An arginine sits in a loop of acyl carrier protein from Actinomycetes, offering a positive charge beside a helical surface of mixed charged and hydrophobic residues. This protein is our target, and the binder is a nanobody. Every structure and outcome here is a model's prediction, untested by experiment.

Target sequence: MTTTGLLDRERLRAIVAEVLDLEPDDVTDDASFIDDLGVDSLMALEIVVVLEKRFGVRFAETELRQVTSLDQAYDLVAAKLR

Starting nanobody: QVKLEESGGGLVQAGGSLRLSCAASGSTFSILTMGWFRQAPGKEREFVADIIWINGTTYYADSVKGRFTIYRDNYKNTVYLQMNSLKPEDTAVYYCNARLMSNLKDYWGQGTQVTVSS

The predicted pose of the binder on its target:
């Protein structure tokens, strides 16, 4: 169980994989969405916006620009849920 | 800069319907998401519904699912909110929101009052 209690890394991985039309195993923790997974910048933004809806959070524009991997997405969502 | 203009609010009896419209205008821009939030007296502003512009995917708050429908007109940069089966608890100022691709900033309309009487 994470410190947030509501955030599950594997749930997050599944959501990201669904948005990208990839298998969860392809979305490794530190893989860059753009550089490693071949995701364009628009789809990378879509991931973060979908996370807002799924977890009921709202990110600032600076936070939206900083998310490039599952690890970063996890940290951002965890910070908002505290 | 982007200007959002809402319309369609008003007073309606419980069980009734209203349709809100919001048009985005201004300098050259592209939309990431566009939709609606609302704020009732004494409450925080809450998400109602939006559309992810690139693929048309829609999202709804649980409190409005099955009663509200969001849809768009891509040619006009306009989003609509069809509100059916309205309840007194839907009474709020409804704000149009657009988040732009180019700067990731949120833009807000002035708000339109929706009042649902019992």
């Amino acid at each position: 169980m994470t410190t947030t209690g509501l955030l599950d890394r594997e749930r997050l991985r599944a959501i990201v994989a669904e948005v990208l039309d990839l298998e969860p195993d392809d979305v490794t923790d530190d893989a860059s969405f753009i550089d490693d997974l071949g995701v364009d910048s628009l789809m990378a933004l879509e991931i973060v916006v979908v996370l807002e809806k799924r977890f009921g959070v709202r990110f600032a524009e600076t936070e939206l620009r900083q998310v490039t991997s599952l690890d970063q997405a996890y940290d951002l969502v965890a910070a908002k849920l505290r | 800069q982007v200007k959002l203009e809402e319309s369609g609010g008003g007073l309606v009896q419980a069980g009734g319907s209203l349709r809100l419209s919001c048009a985005a205008s201004g300098s050259t821009f592209s939309i990431l998401t566009m939709g609606w939030f609302r704020q009732a007296p004494g409450k925080e502003r809450e998400f109602v519904a939006d559309i992810i512009w690139i693929n048309g995917t829609t999202y709804y708050a649980d409190s409005v699912k099955g009663r509200f429908t969001i849809y768009r007109d891509n040619y006009k940069n306009t989003v609509y909110l069809q509100m059916n089966s309205l309840k007194p608890e839907d009474t709020a100022v409804y704000y149009c929101n657009a988040r732009l691709m180019s700067n990731l900033k949120d833009y807000w309309g002035q708000g339109t009052q929706v009042t649902v009487s019992s």

Residues are numbered sequentially along each chain, without an antibody numbering scheme. At the start, the nanobody's CDR1 and CDR2 loops lie against the target helix bearing Leu42, Glu46, Val49 and Lys53, while CDR3 reaches the target's loop arginine, Arg58. Substitutions are always in the binder, and each trial is compared with the working design, the best so far.

Following Ser102Gly/Asp106Gly, how does the binder compare with the starting design? It is predicted to bind far worse. In CDR3, Ser102 only grazes the target's Arg65, but Asp106 forms a salt bridge with its Arg58. The variant has no reliable placement. Losing the bridge and loosening the loop with two glycines could both contribute.

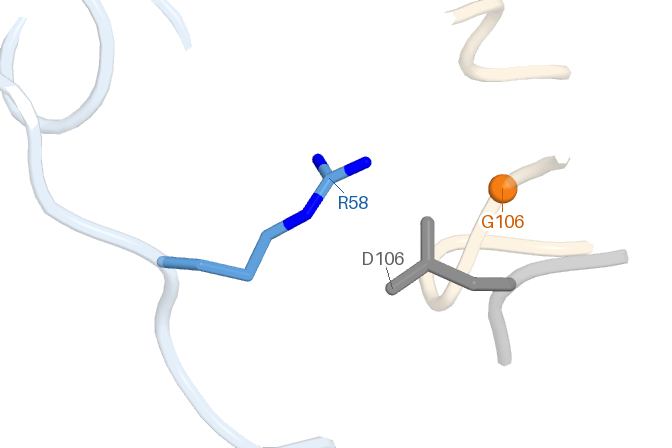
Asp106Gly beside Arg58, with the old side chain gray, the new one orange and target residues blue. Here and below, any dashes link polar atoms that lie close in one sampled model; a bond that most other predictions lack is treated as absent in the text.

Assume Leu104Glu is introduced instead. Is binding predicted to drop? Yes, it is. This CDR3 leucine rests against the target's Leu45, Glu61, Leu64 and Arg65, and with glutamate the binding position becomes uncertain. A carboxylate probably sits poorly between two leucines and near another acid.

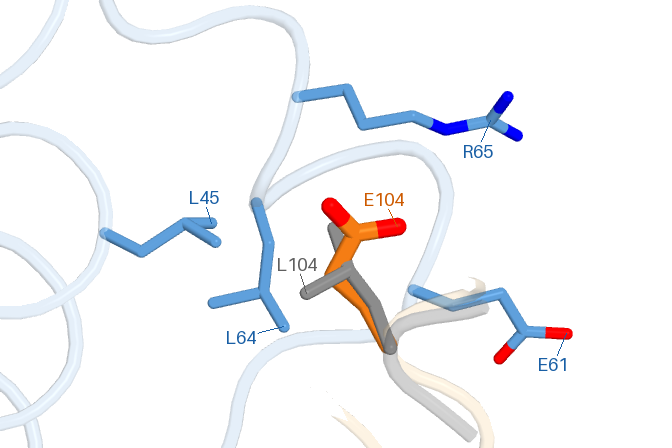
Leu104Glu with the target's Leu45, Glu61, Leu64 and Arg65.

Does Arg99Tyr/Asp106Trp gain or lose affinity? It loses a great deal of predicted affinity. Arg99, in CDR3, forms a salt bridge with the target's Glu52, hydrogen-bonds to its Phe59 backbone and touches its Leu64, despite lying near the like-charged Arg58. Neutral aromatics can replace neither this salt bridge nor that of Asp106, which may be why no clear complex emerges.

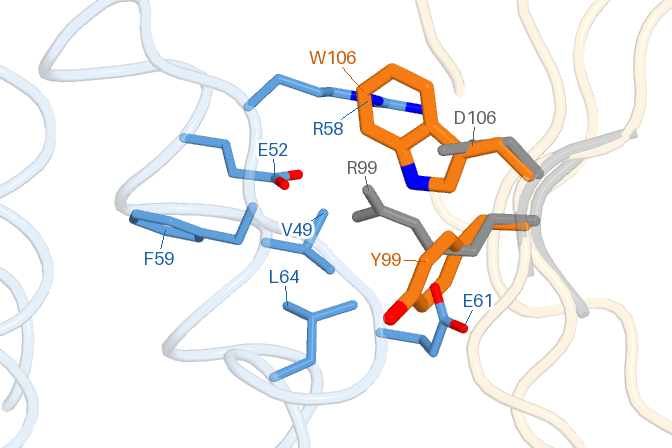
Arg99Tyr/Asp106Trp laid onto the earlier pose, near the target's Glu52, Arg58 and Phe59.

Can you tell whether Met101Leu/Lys105Pro gives the target a stronger partner? The model predicts a much weaker one. These CDR3 residues lie against the target's Leu42 and Glu61, respectively, and the variant cannot be positioned with confidence. Leucine branches where methionine is flexible, and proline restricts the backbone, but their effects cannot be separated here.

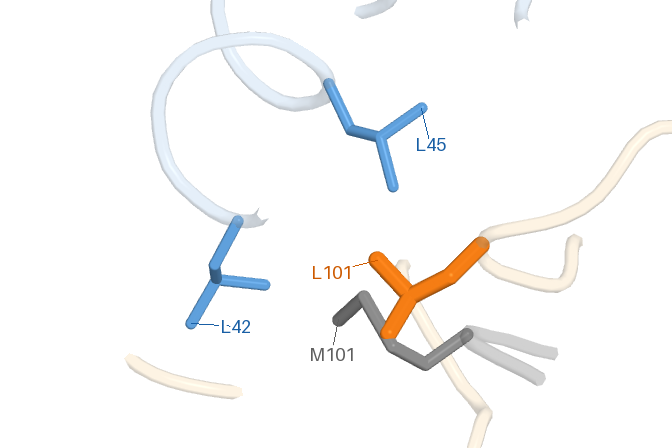
Met101Leu laid onto the earlier pose, with the target's Leu42 and Leu45.

How does the binder compare after Arg99Lys/Asp106Glu? Its predicted binding is far worse. Both charges survive, yet no dependable pose remains. Lysine has fewer hydrogen-bond donors than arginine, and glutamate reaches farther than aspartate, so pairing with the target's Glu52 and Arg58 may depend on geometry as well as charge.

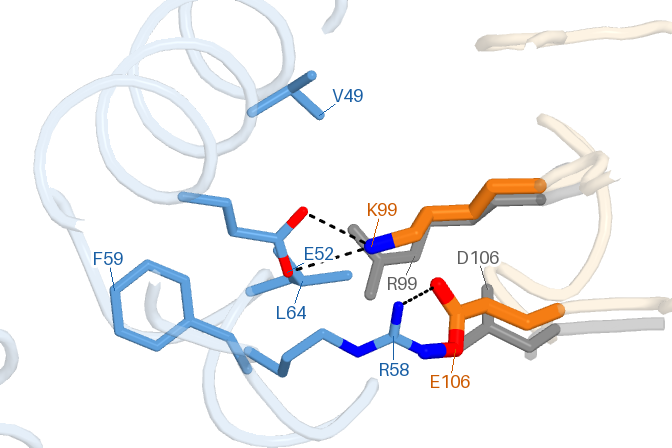
Arg99Lys/Asp106Glu near the target's Glu52, Arg58 and Phe59.

Suppose we make Ile52Val/Ile54Val. Is binding expected to fall? No, it is predicted to stay about level. Each CDR2 side chain loses one carbon. Val52 keeps the target's Glu46 but gives up its Val49, and Val54 still meets its Leu42. This small trim seems tolerated, but the starting sequence remains the working design.

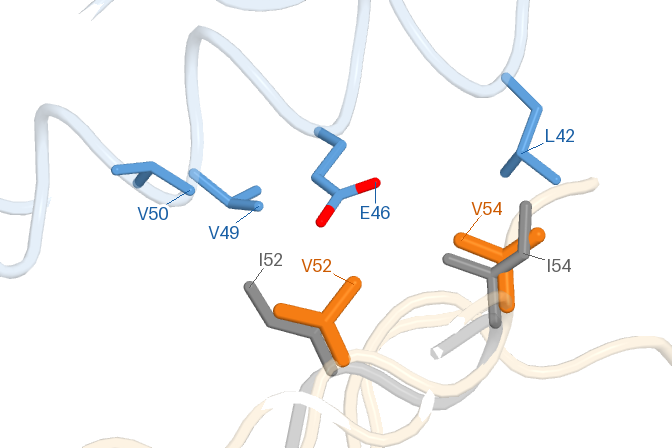
Ile52Val/Ile54Val with the target's Leu42, Glu46, Val49 and Val50.

Is affinity gained or lost with Tyr59Asp/Asp106Glu? Much is lost in the prediction, along with any well-defined pose. The CDR2 ring of Tyr59 covers the target's Val50 and Lys53, a surface that a short acid could hardly span. However, Asp106Glu again alters a partner of the target's Arg58, so either substitution could be responsible.

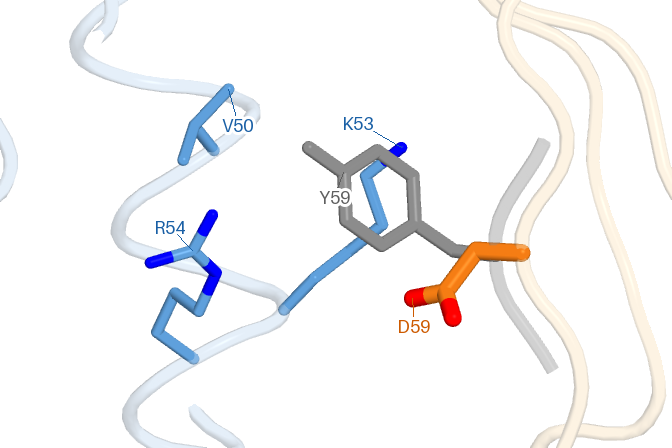
Tyr59Asp with the target's Val50, Lys53 and Arg54.

Would Thr57Arg/Arg99Thr make a stronger partner? Yes, it is predicted to. Thr57, in CDR2, has no lasting contact, whereas Arg57 forms a salt bridge with the target's Glu46 and hydrogen-bonds to the backbone of its Glu18 and Val19. Arginine's long reach and multiple donors suit such an oxygen-rich patch. Thr99 gives up the old arginine's contacts and hydrogen-bonds to the target's Lys53.

The whole pose shifts. The binder's framework residues Phe37 and Phe47 now meet the target's Lys53 and Arg54, respectively, and its Tyr59 trades Lys53 for Glu18. The binder's Asp50 loses its salt bridge to Lys53, and its Met101 leaves Leu42. Both substitutions enter the working design.

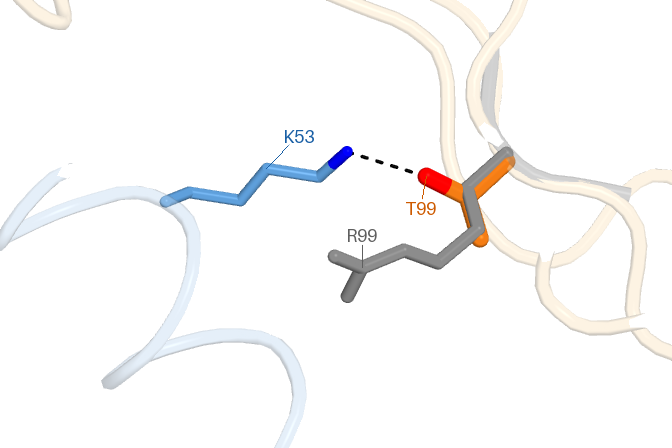
Arg99Thr beside the target's Lys53, with the old binder laid onto the new pose.

After Thr33Trp/Ile52Arg, how does binding compare? It is predicted to be far worse. Thr33 in CDR1 touches the target's Val49, and Ile52 its Glu46. An arginine near that acid sounds attractive, but the model finds no convincing arrangement. Two larger side chains may crowd an already close fit against the helix.

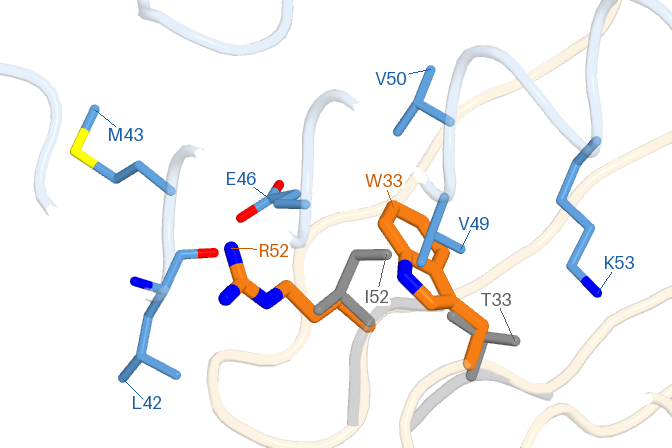
Thr33Trp/Ile52Arg laid onto the earlier pose, near the target's Glu46, Val49 and Lys53.

Now assume Ile54Leu/Thr99Phe. Does predicted binding drop? Yes, sharply, and the pose becomes uncertain. Ile54 only brushes the target's Leu42, while Thr99 hydrogen-bonds to its Lys53. Phenylalanine cannot make that bond and brings a nonpolar ring among charges, a plausible cause, though the leucine is not tested alone.

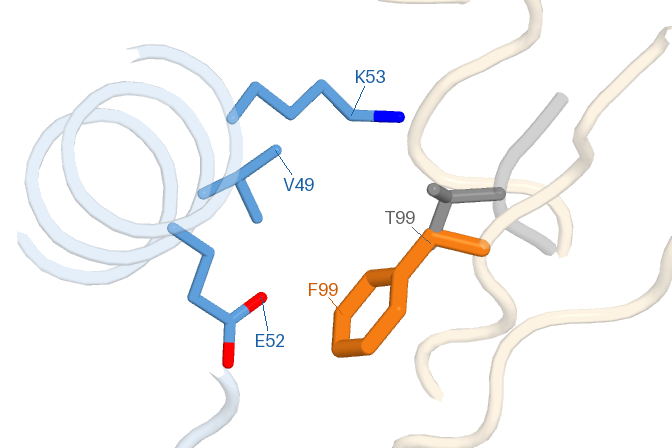
Thr99Phe with the target's Val49, Glu52 and Lys53.

Does Asp50Pro/Arg57Ser raise or lower affinity? It lowers predicted affinity greatly, leaving no trustworthy complex. Asp50, in CDR2, now has little contact with the target's Lys53, but proline could distort the binder's backbone. Serine, meanwhile, is uncharged and probably too short to link the target's Glu46 with its Glu18 and Val19.

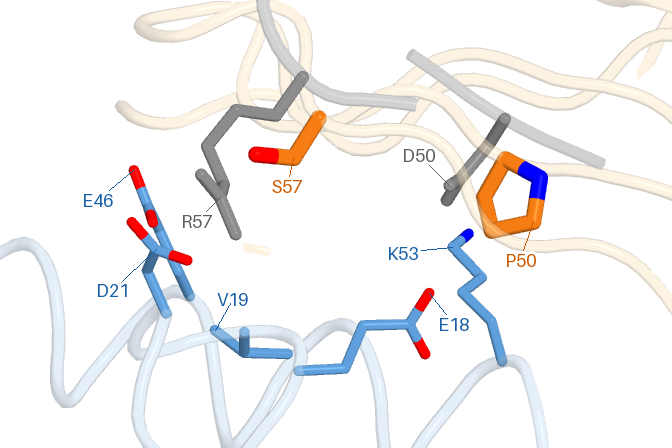
Asp50Pro/Arg57Ser with the target's Glu18, Val19, Asp21, Glu46 and Lys53.

Could Ile54Trp give the target a stronger partner? Yes, according to the model. Where isoleucine scarcely reaches the target's Leu42, tryptophan packs against it. This is the only substitution, so the gain belongs to it, probably because the broad indole ring covers more hydrophobic surface. Trp54 joins the working design.

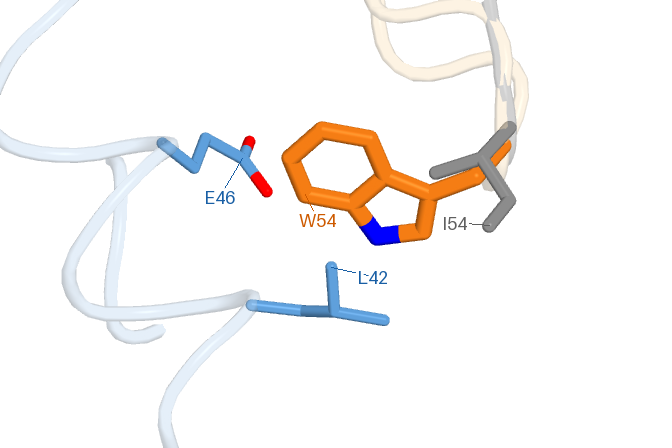
Ile54Trp with the target's Leu42 and Glu46.

Where does Trp54Ile/Arg57Thr leave the binder? Far behind in predicted binding, with no reliable pose. It removes both the ring on the target's Leu42 and the arginine bonded to its Val19 backbone and Glu46. The previous working design also has Ile54, yet holds a pose, and differs from this variant only at position 57. That points to Arg57 as an anchor.

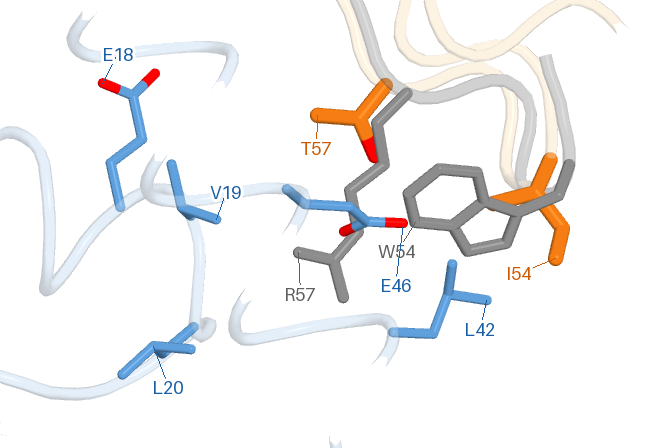
Trp54Ile/Arg57Thr near the target's Glu18, Val19, Leu42 and Glu46.

If Thr99Arg/Lys105Pro is introduced, is binding predicted to decline? No, it is predicted to rise. In place of threonine's hydrogen bond, Arg99 restores the salt bridge to the target's Glu52 and lies along its Val49, Lys53 and Arg58, despite the last one's like charge. Pro105, like the lysine, only skims Arg58. Elsewhere, the binder's Trp54 gains the target's Leu45, its Ser102 makes a backbone hydrogen bond to Arg58, and its Leu32 leaves Val49.

Proline may help shape CDR3, but neither substitution can take sole credit. Both are kept. Notice that Lys105Pro also appears in an earlier losing pair, so context may matter.

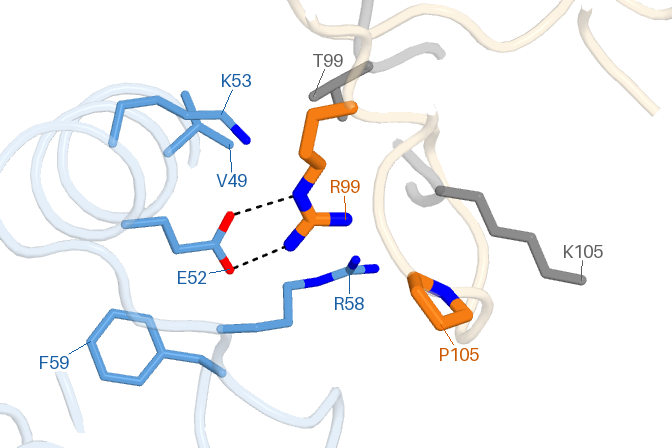
Thr99Arg/Lys105Pro near the target's Val49, Glu52, Lys53 and Arg58.

Does Trp54Tyr gain affinity or lose it? It loses predicted affinity. Tryptophan spans the target's Leu42, Leu45 and Glu46, while tyrosine keeps Leu42 and hydrogen-bonds to Glu46 but misses Leu45. Other contacts rearrange: the binder's Asp50 regains its salt bridge with the target's Lys53, for example, while its Phe47 leaves Arg54. The added polar bonds apparently do not repay the lost packing.

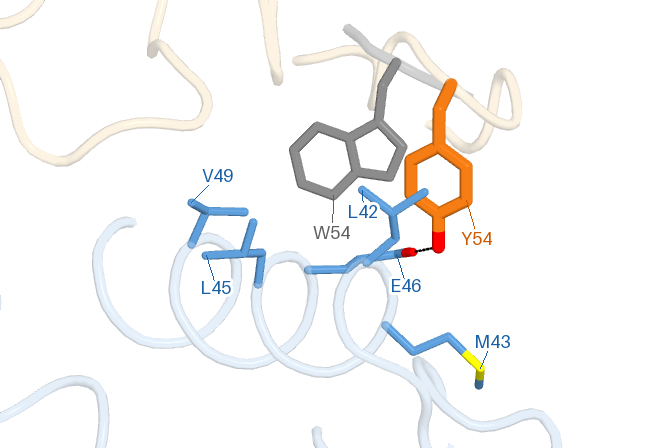
Trp54Tyr near the target's Leu42, Leu45 and Glu46.

Might Arg57Gln/Leu104Trp offer a stronger partner? No, a much weaker one is predicted, without a settled pose. Arg57 by now bridges to the target's Asp21 as well as Glu46, and neutral glutamine cannot replace those charge pairs. Leu104 bonds to the target's Arg58 through its backbone, which a bulky tryptophan might displace. Either change could matter.

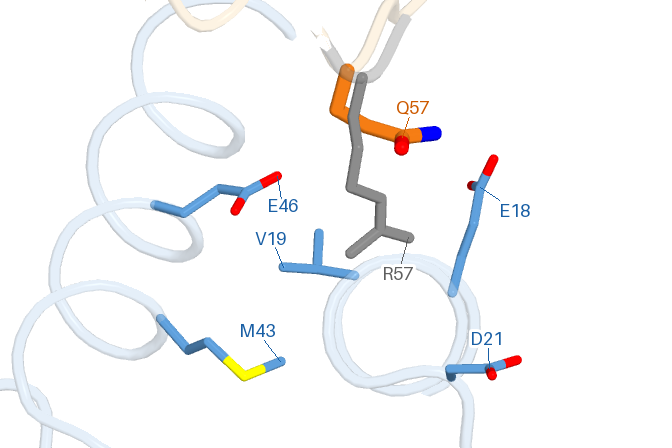
Arg57Gln near the target's Glu18, Val19, Asp21 and Glu46.

Following Asp50Trp, how does the binder compare with the working design? It is predicted to bind far worse. Tryptophan packs against the target's Lys53, which aspartate hardly touches, but the binder's Phe37 and Phe47 both lose that lysine, and its Thr33 loses the target's Val49. Gains elsewhere, such as the binder's Met101 meeting the target's Glu61, do not compensate. The ring seems to displace useful neighbours.

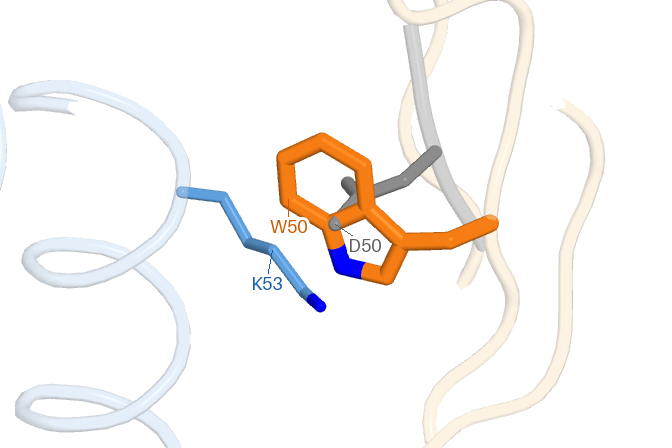
Asp50Trp beside the target's Lys53.

The best design overall therefore carries Ile54Trp/Thr57Arg/Lys105Pro, with its original Arg99 restored. It is predicted to bind far better than the start, although the modelled interface is only moderately certain.

Final nanobody: QVKLEESGGGLVQAGGSLRLSCAASGSTFSILTMGWFRQAPGKEREFVADIIWWNGRTYYADSVKGRFTIYRDNYKNTVYLQMNSLKPEDTAVYYCNARLMSNLPDYWGQGTQVTVSS

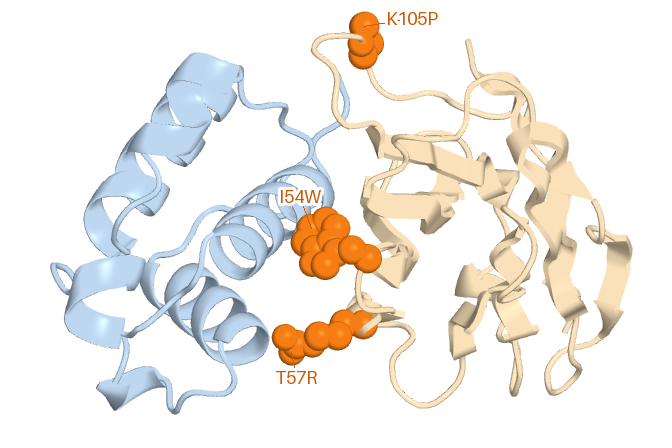
The final complex, with the target pale blue, the binder pale orange and side chains that differ from the start as orange spheres.

So what does this target want? In CDR2, the predictions favor arginine at binder position 57, reaching the target's Asp21, Glu46 and the backbone of Glu18 and Val19. They favor a broad aromatic at 54, with tryptophan ahead of isoleucine or tyrosine, to cover the target's Leu42 and Leu45. The binder's Asn55 and Tyr59 add hydrogen bonds to Glu46.

In CDR3, they favor Arg99 facing the target's Glu52, accompanied by Pro105, and Asp106 pairing with the target's Lys53 and Arg58. Every variant replacing Asp106 fares badly, though always with a second substitution. The backbones of the binder's Ser102 and Leu104 also hold Arg58, while its Phe37 and Phe47 pack against Lys53.

The predictions discourage a bulky ring at binder position 50, an acid at 104 in the starting pose and, less certainly, enlarging 33 and 52 together or shortening and neutralizing 57. They favor added size where it reaches uncovered target surface without dislodging the contacts already there.